# Minibinder variants against an HTH hxlR-type domain-containing protein

A phenylalanine on a target helix, met by two aromatic rings from the binder, marked this site on an HTH hxlR-type domain-containing protein from Alphaproteobacteria. All structures here were modelled, and every binding outcome was predicted from them, not measured.

Target sequence: MTSPRPDEKLLHCPALVATRVIAGKWKTRVLWLLRERPHHFGELKGRLPGVSAKVLAEQLQQLERDGLIQGQAELRGGVSFVLYDYTRYGRTLIPALDALGTWGLEHAAWETGR

Starting minibinder, 78 residues: SPEDKEERERRMLEAAKEIARKGPTAEAKVEALAELKRYYLERGTPEPVVLGVIYDALEEVIEDPELIDRVFSEVMKQ

Structure prediction before any mutation:
């Protein structure tokens, strides 16, 4: 797996390194859905209101290029489908996503009580 | 330019819709859409753009979500 090296400023902030990999509302949401189970393209598109097929394909390609997810063939009723799932390396991101989700829920509750 | 990109995508979309509409079987649709995909990839269109246009065409023309997903998955594998 080879990704573009972050520039020197990014290495001074490891959190920025991580957020640049998952930046944008679609990549984070895709990764969140894939925590539940693998999905084929149509399922992801249906669960991401407002995403175009072009944008989703771009996001999936970028996530694959970064080594976080992969498309795998799976047979269903004799027909092969491409299912997206985390790679082994990509699964190492899941604890960080879980922590972000927890914080996000707590922050949303804090915002409501202001 | 944005206009040239838009026109190329429009032509691709119309061709993909015609294939989706007229292909007599799922297999025939796949074969012709895979050929369309190769044509545009060879001429420099990014793969996400090609796949997005093909999916949009299938979704517009075909009512059965299982058929859409079946055809699209096979085209993706090409």
């Amino acid at each position: 797996m080879t990704s573009p090296r972050p520039d020197e400023k990014l290495l001074h902030c490891p959190a920025l390194v991580a957020t640049r990999v998952i930046a944008g509302k679609w990549k984070t949401r895709v990764l969140w859905l894939l925590r539940e189970r693998p999905h084929h393209f149509g399922e992801l598109k249906g669960r991401l209101p407002g995403v175009s097929a072009k944008v989703l394909a771009e996001q999936l390609q970028q996530l694959e290029r970064d080594g976080l997810i992969q498309g795998q063939a799976e047979l269903r009723g004799g027909v092969s489908f491409v299912l997206y799932d985390y790679t082994r390396y990509g699964r190492t991101l899941i604890p960080a996503l879980d922590a972000l989700g927890t914080w996000g829920l707590e922050h949303a509750a804090w915002e409501t009580g202001r | 330019s944005p206009e040239d990109k838009e026109e190329r995508e429009r032509r691709m979309l119309e061709a993909a819709k015609e294939i989706a509409r007229k292909g007599p079987t799922a297999e025939a649709k796949v074969e012709a859409l895979a050929e369309l995909k190769r044509y545009y990839l060879e001429r420099g269109t990014p793969e996400p753009v090609v796949l997005g246009v093909i999916y949009d065409a299938l979704e517009e023309v075909i009512e059965d979500p299982e058929l859409i997903d079946r055809v699209f998955s096979e085209v993706m594998k090409q």

That phenylalanine, target F41, lay against binder Y55 and F72. The binder's third helix ran along a helical surface including target K45, A53, K54 and A57, while its fourth helix covered the target strand from V79 to Y84. Each round mutated the incumbent, meaning the best design up to that point.

1. With P48→S and V49→L in helix 3, the modelled interface deteriorated sharply. Binder P48 had rested against target A57, E58 and Q61, and V49 against target K54, but the variant could not be placed reliably. Losing the rigid proline ring may have cost both shape and contact, although this round could not separate the two mutations.

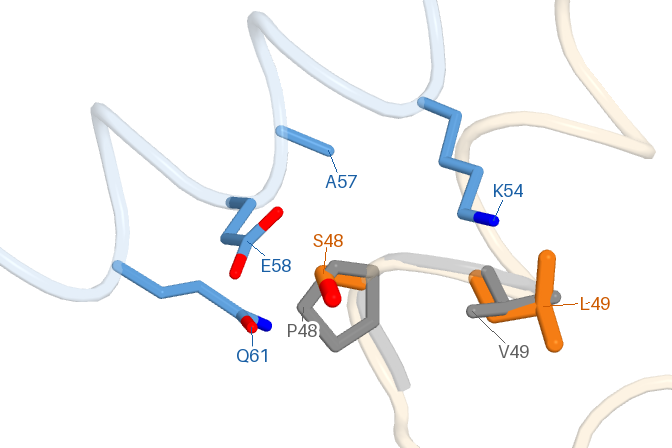
P48→S and V49→L are shown with old side chains in gray, new ones in orange, and target K54, A57, E58 and Q61 in blue. These views use one predicted model apiece and draw its polar contacts as dashes; the discussion ignores those that don't recur across predictions.

2. R70→M and E74→Q in helix 4 improved predicted binding, and the variant became the incumbent. Where arginine had met only target V79, methionine also reached F81, plausibly because a flexible nonpolar chain suits that hydrophobic pair. Position 74 stayed at the margin, near target S80. Elsewhere, binder E66 gained contact with F81, and binder D69 a hydrogen bond to the target G42 backbone. Neither mutation was tested alone.

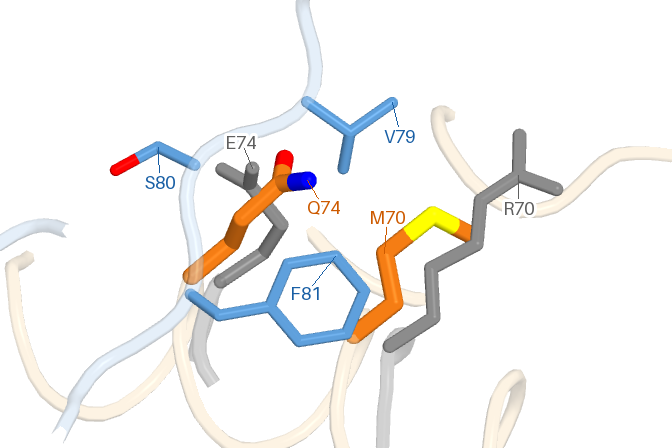
R70→M and E74→Q are shown beside target V79, S80 and F81.

3. S73→L in helix 4 scored far below the incumbent. The serine had nestled against target F81 and V82 and hydrogen-bonded to the V82 backbone; with leucine, no dependable binding arrangement emerged. Leucine has no hydroxyl and was probably too bulky for so close an approach to the strand.

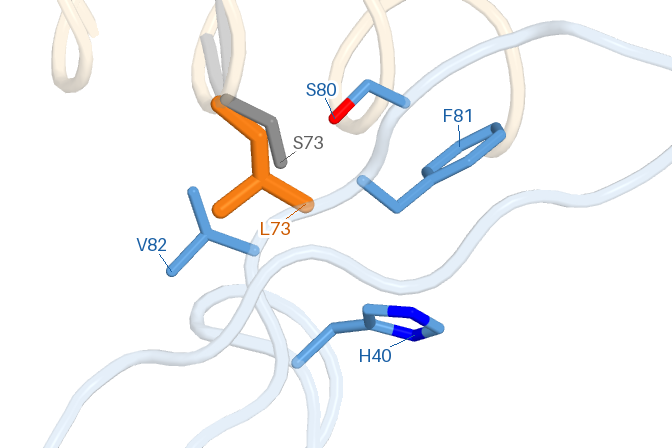
S73→L is superimposed on the incumbent's pose, with target H40, S80, F81 and V82.

4. Y55→R and D69→N were computed to be strongly unfavorable. Binder Y55 had covered target F41, G42, K45 and A53, while D69 had engaged the G42 backbone and target F81. The variant's position on the target was uncertain. Replacing a ring with a positive charge beside K45 may have hurt, as may neutralizing the aspartate.

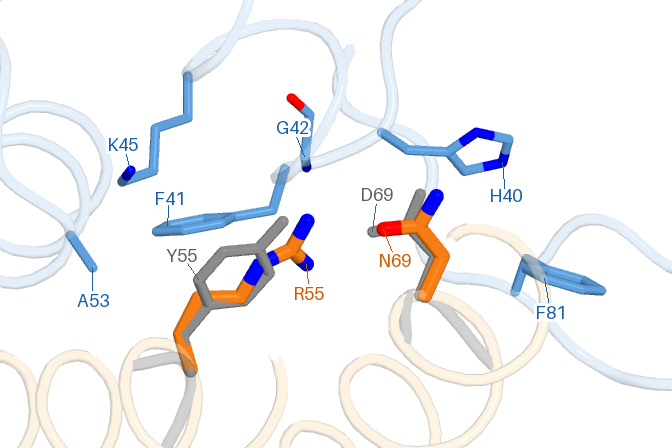
Y55→R and D69→N are overlaid on the incumbent's pose, near target F41, G42, K45, A53 and F81.

5. V49→N in helix 3 left predicted binding essentially unchanged and was not kept. Asparagine leaned on target K54 as valine had, though binder E66 lost its contact with target F81. Contact with a flexible lysine apparently did not require a hydrophobic partner.

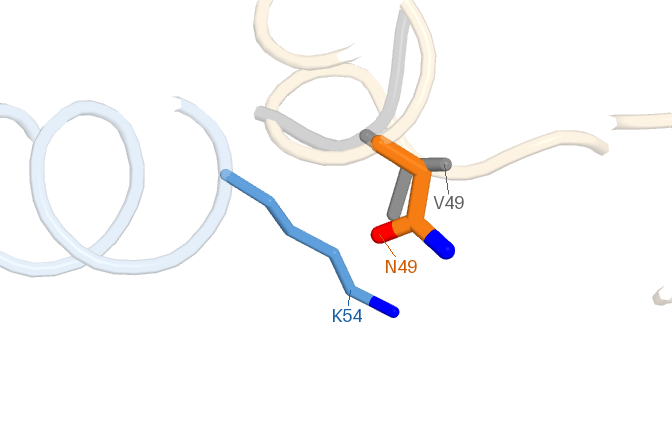
V49→N is shown next to target K54.

6. K77→V in helix 4 scored about level with the incumbent, which stayed. The shorter valine only grazed target V82, where lysine had made fuller contact. Binder M76 gained target Y84, while binder E66 lost target F81 and a salt bridge to target R76. These shifts may have offset one another, or simply mattered little.

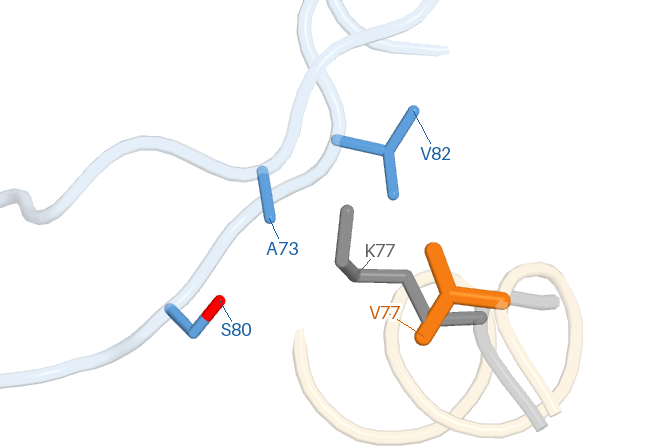
K77→V is shown with target A73, S80 and V82.

7. The modelled interface improved with M76→L in helix 4, which was carried forward. Both side chains lay against target V82, so the contacts did not explain the gain. One possibility is that leucine, being less flexible, gave up less freedom on filling the same space.

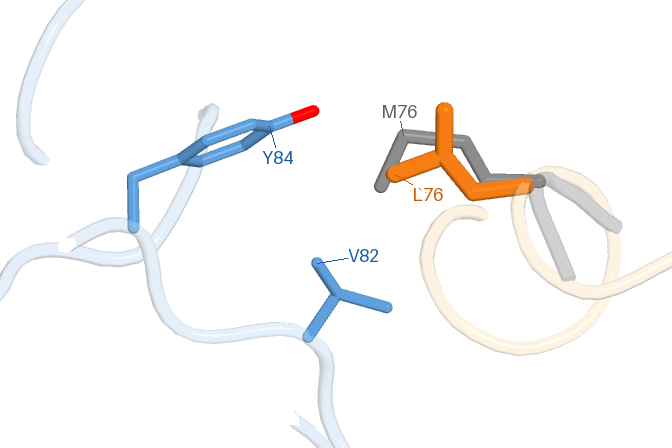
M76→L is shown beside target V82 and Y84.

8. P48→Q reduced predicted binding. Glutamine kept the contacts with target A57 and E58 but lost the one with Q61. The compact proline ring probably fitted this helical surface better than a long polar chain, and may also have steadied the start of binder helix 3.

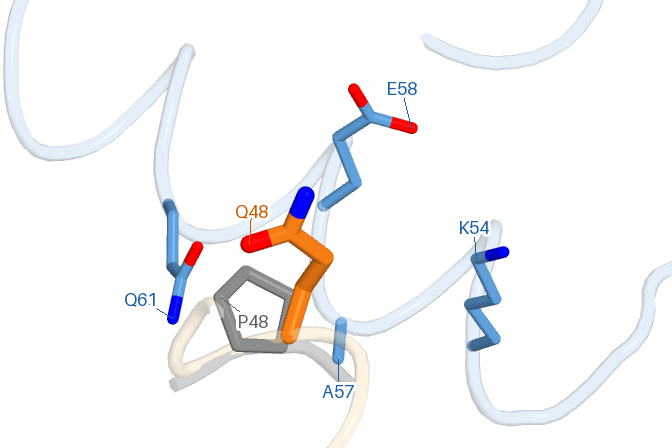
P48→Q is shown facing target K54, A57, E58 and Q61.

9. D69→E in helix 4 was computed to be favorable and entered the incumbent. Glutamate preserved the hydrogen bond to the target G42 backbone and the contact with F81, and it now also lay against target H40 and hydrogen-bonded to it. The extra methylene seemingly gave the same charge enough reach to engage both partners.

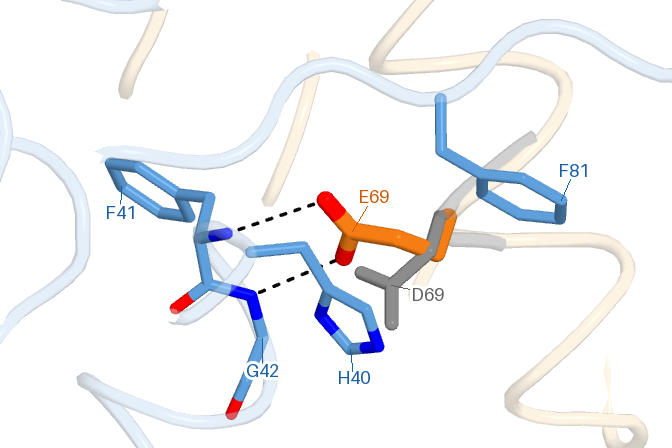
D69→E is shown among target H40, F41, G42 and F81.

10. Together, L51→W and Y55→F in helix 3 scored below the incumbent. Tryptophan pressed against target A57, which leucine had only brushed, and phenylalanine retained the tyrosine's neighbours, target F41, G42, K45 and A53. Binder L76, however, lost target V82. The larger residue at 51 may have shifted the binder, or the tyrosine hydroxyl may have mattered.

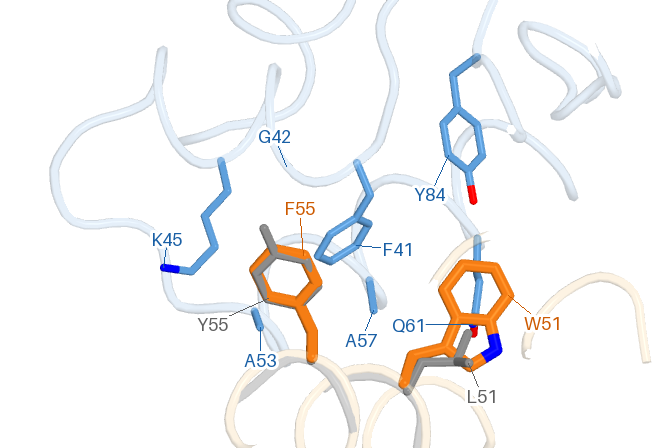
L51→W and Y55→F are shown with target F41, G42, K45, A53 and A57.

11. With M70→L and L76→W, the modelled interface deteriorated. Tryptophan exchanged target V82 for a broad patch of F41, A57, L60, Q61 and Y84, and binder E47 gained a hydrogen bond to Q61. Meanwhile, binder L70 kept target V79 but missed F81, binder S73 also lost F81, and binder K77 lost its hydrogen bond to target S80. A looser hold on the strand probably outweighed the new contacts, though either mutation could have caused it.

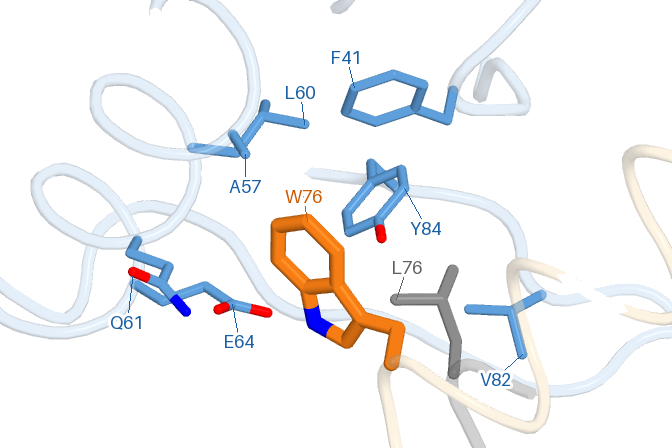
L76→W is shown amid target F41, A57, L60, Q61, V82 and Y84.

12. Predicted binding was greatly reduced by L51→G and E69→R. Binder L51 had made only glancing contact with target A57, whereas E69 had hydrogen-bonded to target H40 and G42. No trustworthy complex was obtained for the variant. Arginine cannot replace a carboxylate as a hydrogen-bond acceptor, and glycine tends to destabilize helices, so both were plausible causes.

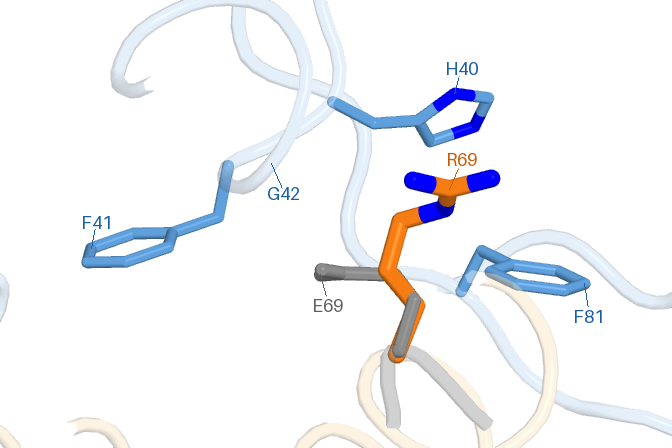
E69→R is shown near target H40, F41, G42 and F81.

13. The pair E69→D and S73→A scored far below the incumbent. Aspartate held target G42 and F81 but let go of H40; alanine stayed against target F81 and V82 but lacked the hydrogen bond to the V82 backbone. Binder E47 gained a hydrogen bond to target Q61, and binder K5 approached the similarly charged target K54. Since aspartate versus glutamate had made a smaller difference in round 9, losing the serine hydroxyl probably added to the damage.

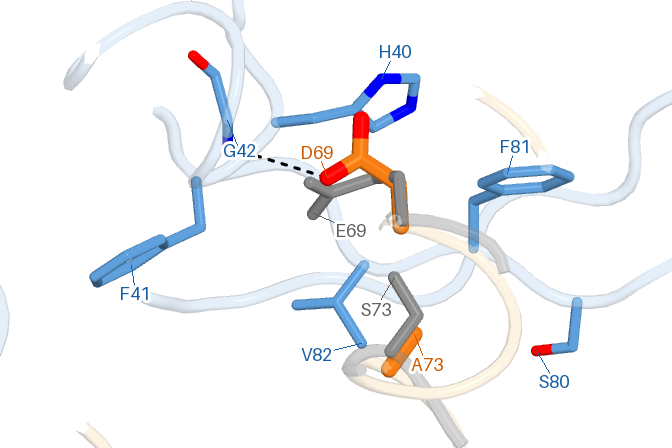
E69→D and S73→A are shown with target H40, G42, F81 and V82.

14. F72→I and L76→A in helix 4 were computed to be highly unfavorable. Binder F72 had met target F41, and L76 target V82; with both made smaller, the binder found no convincing placement. Shrinking residues on successive helical turns likely removed too much of the hydrophobic face.

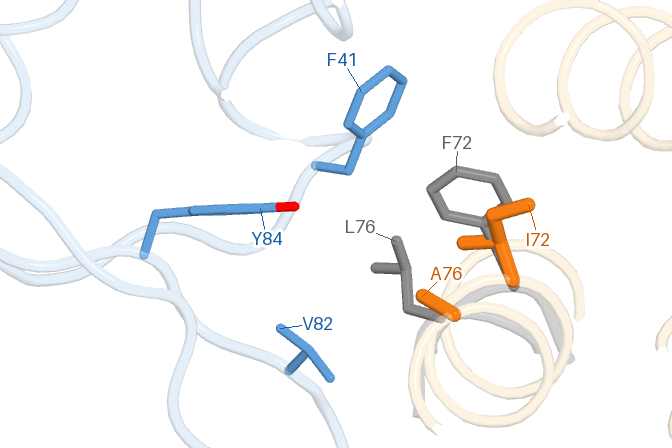
F72→I and L76→A are mapped onto the incumbent's pose, beside target F41, V82 and Y84.

15. F72→I alone reduced predicted binding. Isoleucine kept no consistent contact with the target, suggesting that the phenylalanine ring was needed to reach target F41. The decline was milder than in round 14, implying that L76→A had contributed there.

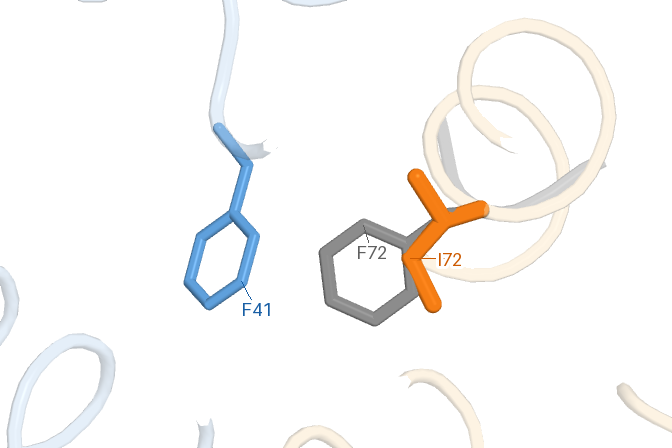
F72→I is shown opposite target F41.

16. K77→R was computed to be roughly neutral, and the incumbent stood. Arginine kept the lysine's hydrogen bond to target S80 and contact with V82, and additionally reached target A73. Valine had also made little difference, so this position appeared tolerant of both size and charge.

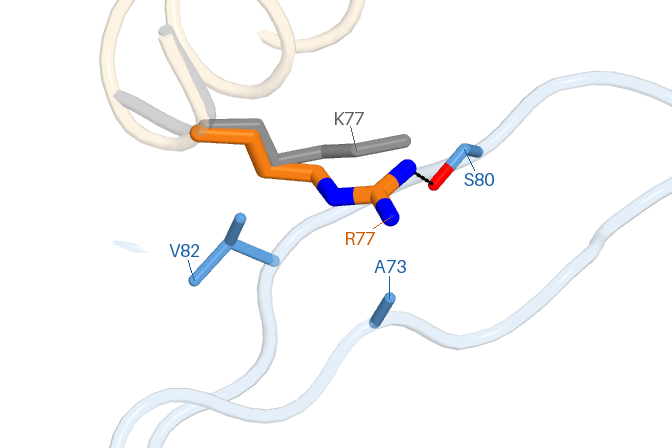
K77→R is shown alongside target A73, S80 and V82.

The best design overall was the incumbent from round 9, carrying D69→E, R70→M, E74→Q and M76→L. It scored far above the start, and its interface was predicted with confidence.

Final sequence: SPEDKEERERRMLEAAKEIARKGPTAEAKVEALAELKRYYLERGTPEPVVLGVIYDALEEVIEDPELIEMVFSQVLKQ

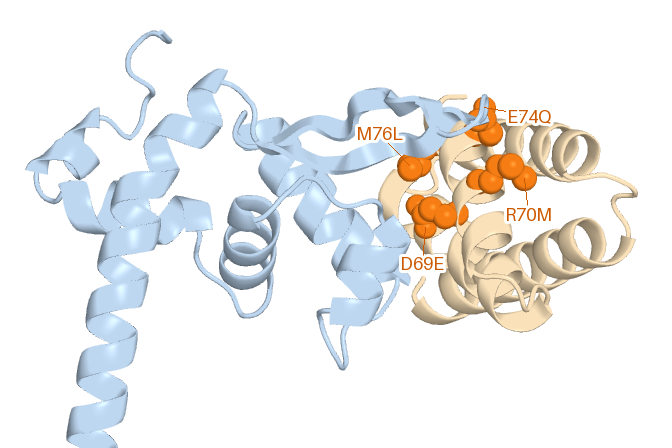
The whole final complex is shown with the target in pale blue, the binder in pale orange, and side chains differing from the start as orange spheres.

Against this target, the predictions favored a close fit between binder helix 4 and the target strand. That meant glutamate at binder position 69 to span target H40 and G42, a small serine at 73 to hydrogen-bond to the target V82 backbone, and a medium-sized leucine at 76 against V82. Methionine at 70, over target V79 and F81, and glutamine at 74, bonded to the target S80 backbone in the final model, were supported only as a pair.

On the target's helical surface, the models favored phenylalanine at binder position 72 against target F41 and proline at 48 against target A57, E58 and Q61. Binder Y55 looked worth keeping, though it was changed only alongside other mutations, and the salt bridge from binder E59 to target K45 went untested. Binder positions 49 and 77 tolerated the substitutions tried. The predictions argued against bulk at 73 or loss of the ring at 72 and, less certainly because the mutations were paired, against arginine at 55 or 69 and very small or very large side chains at 51 or 76.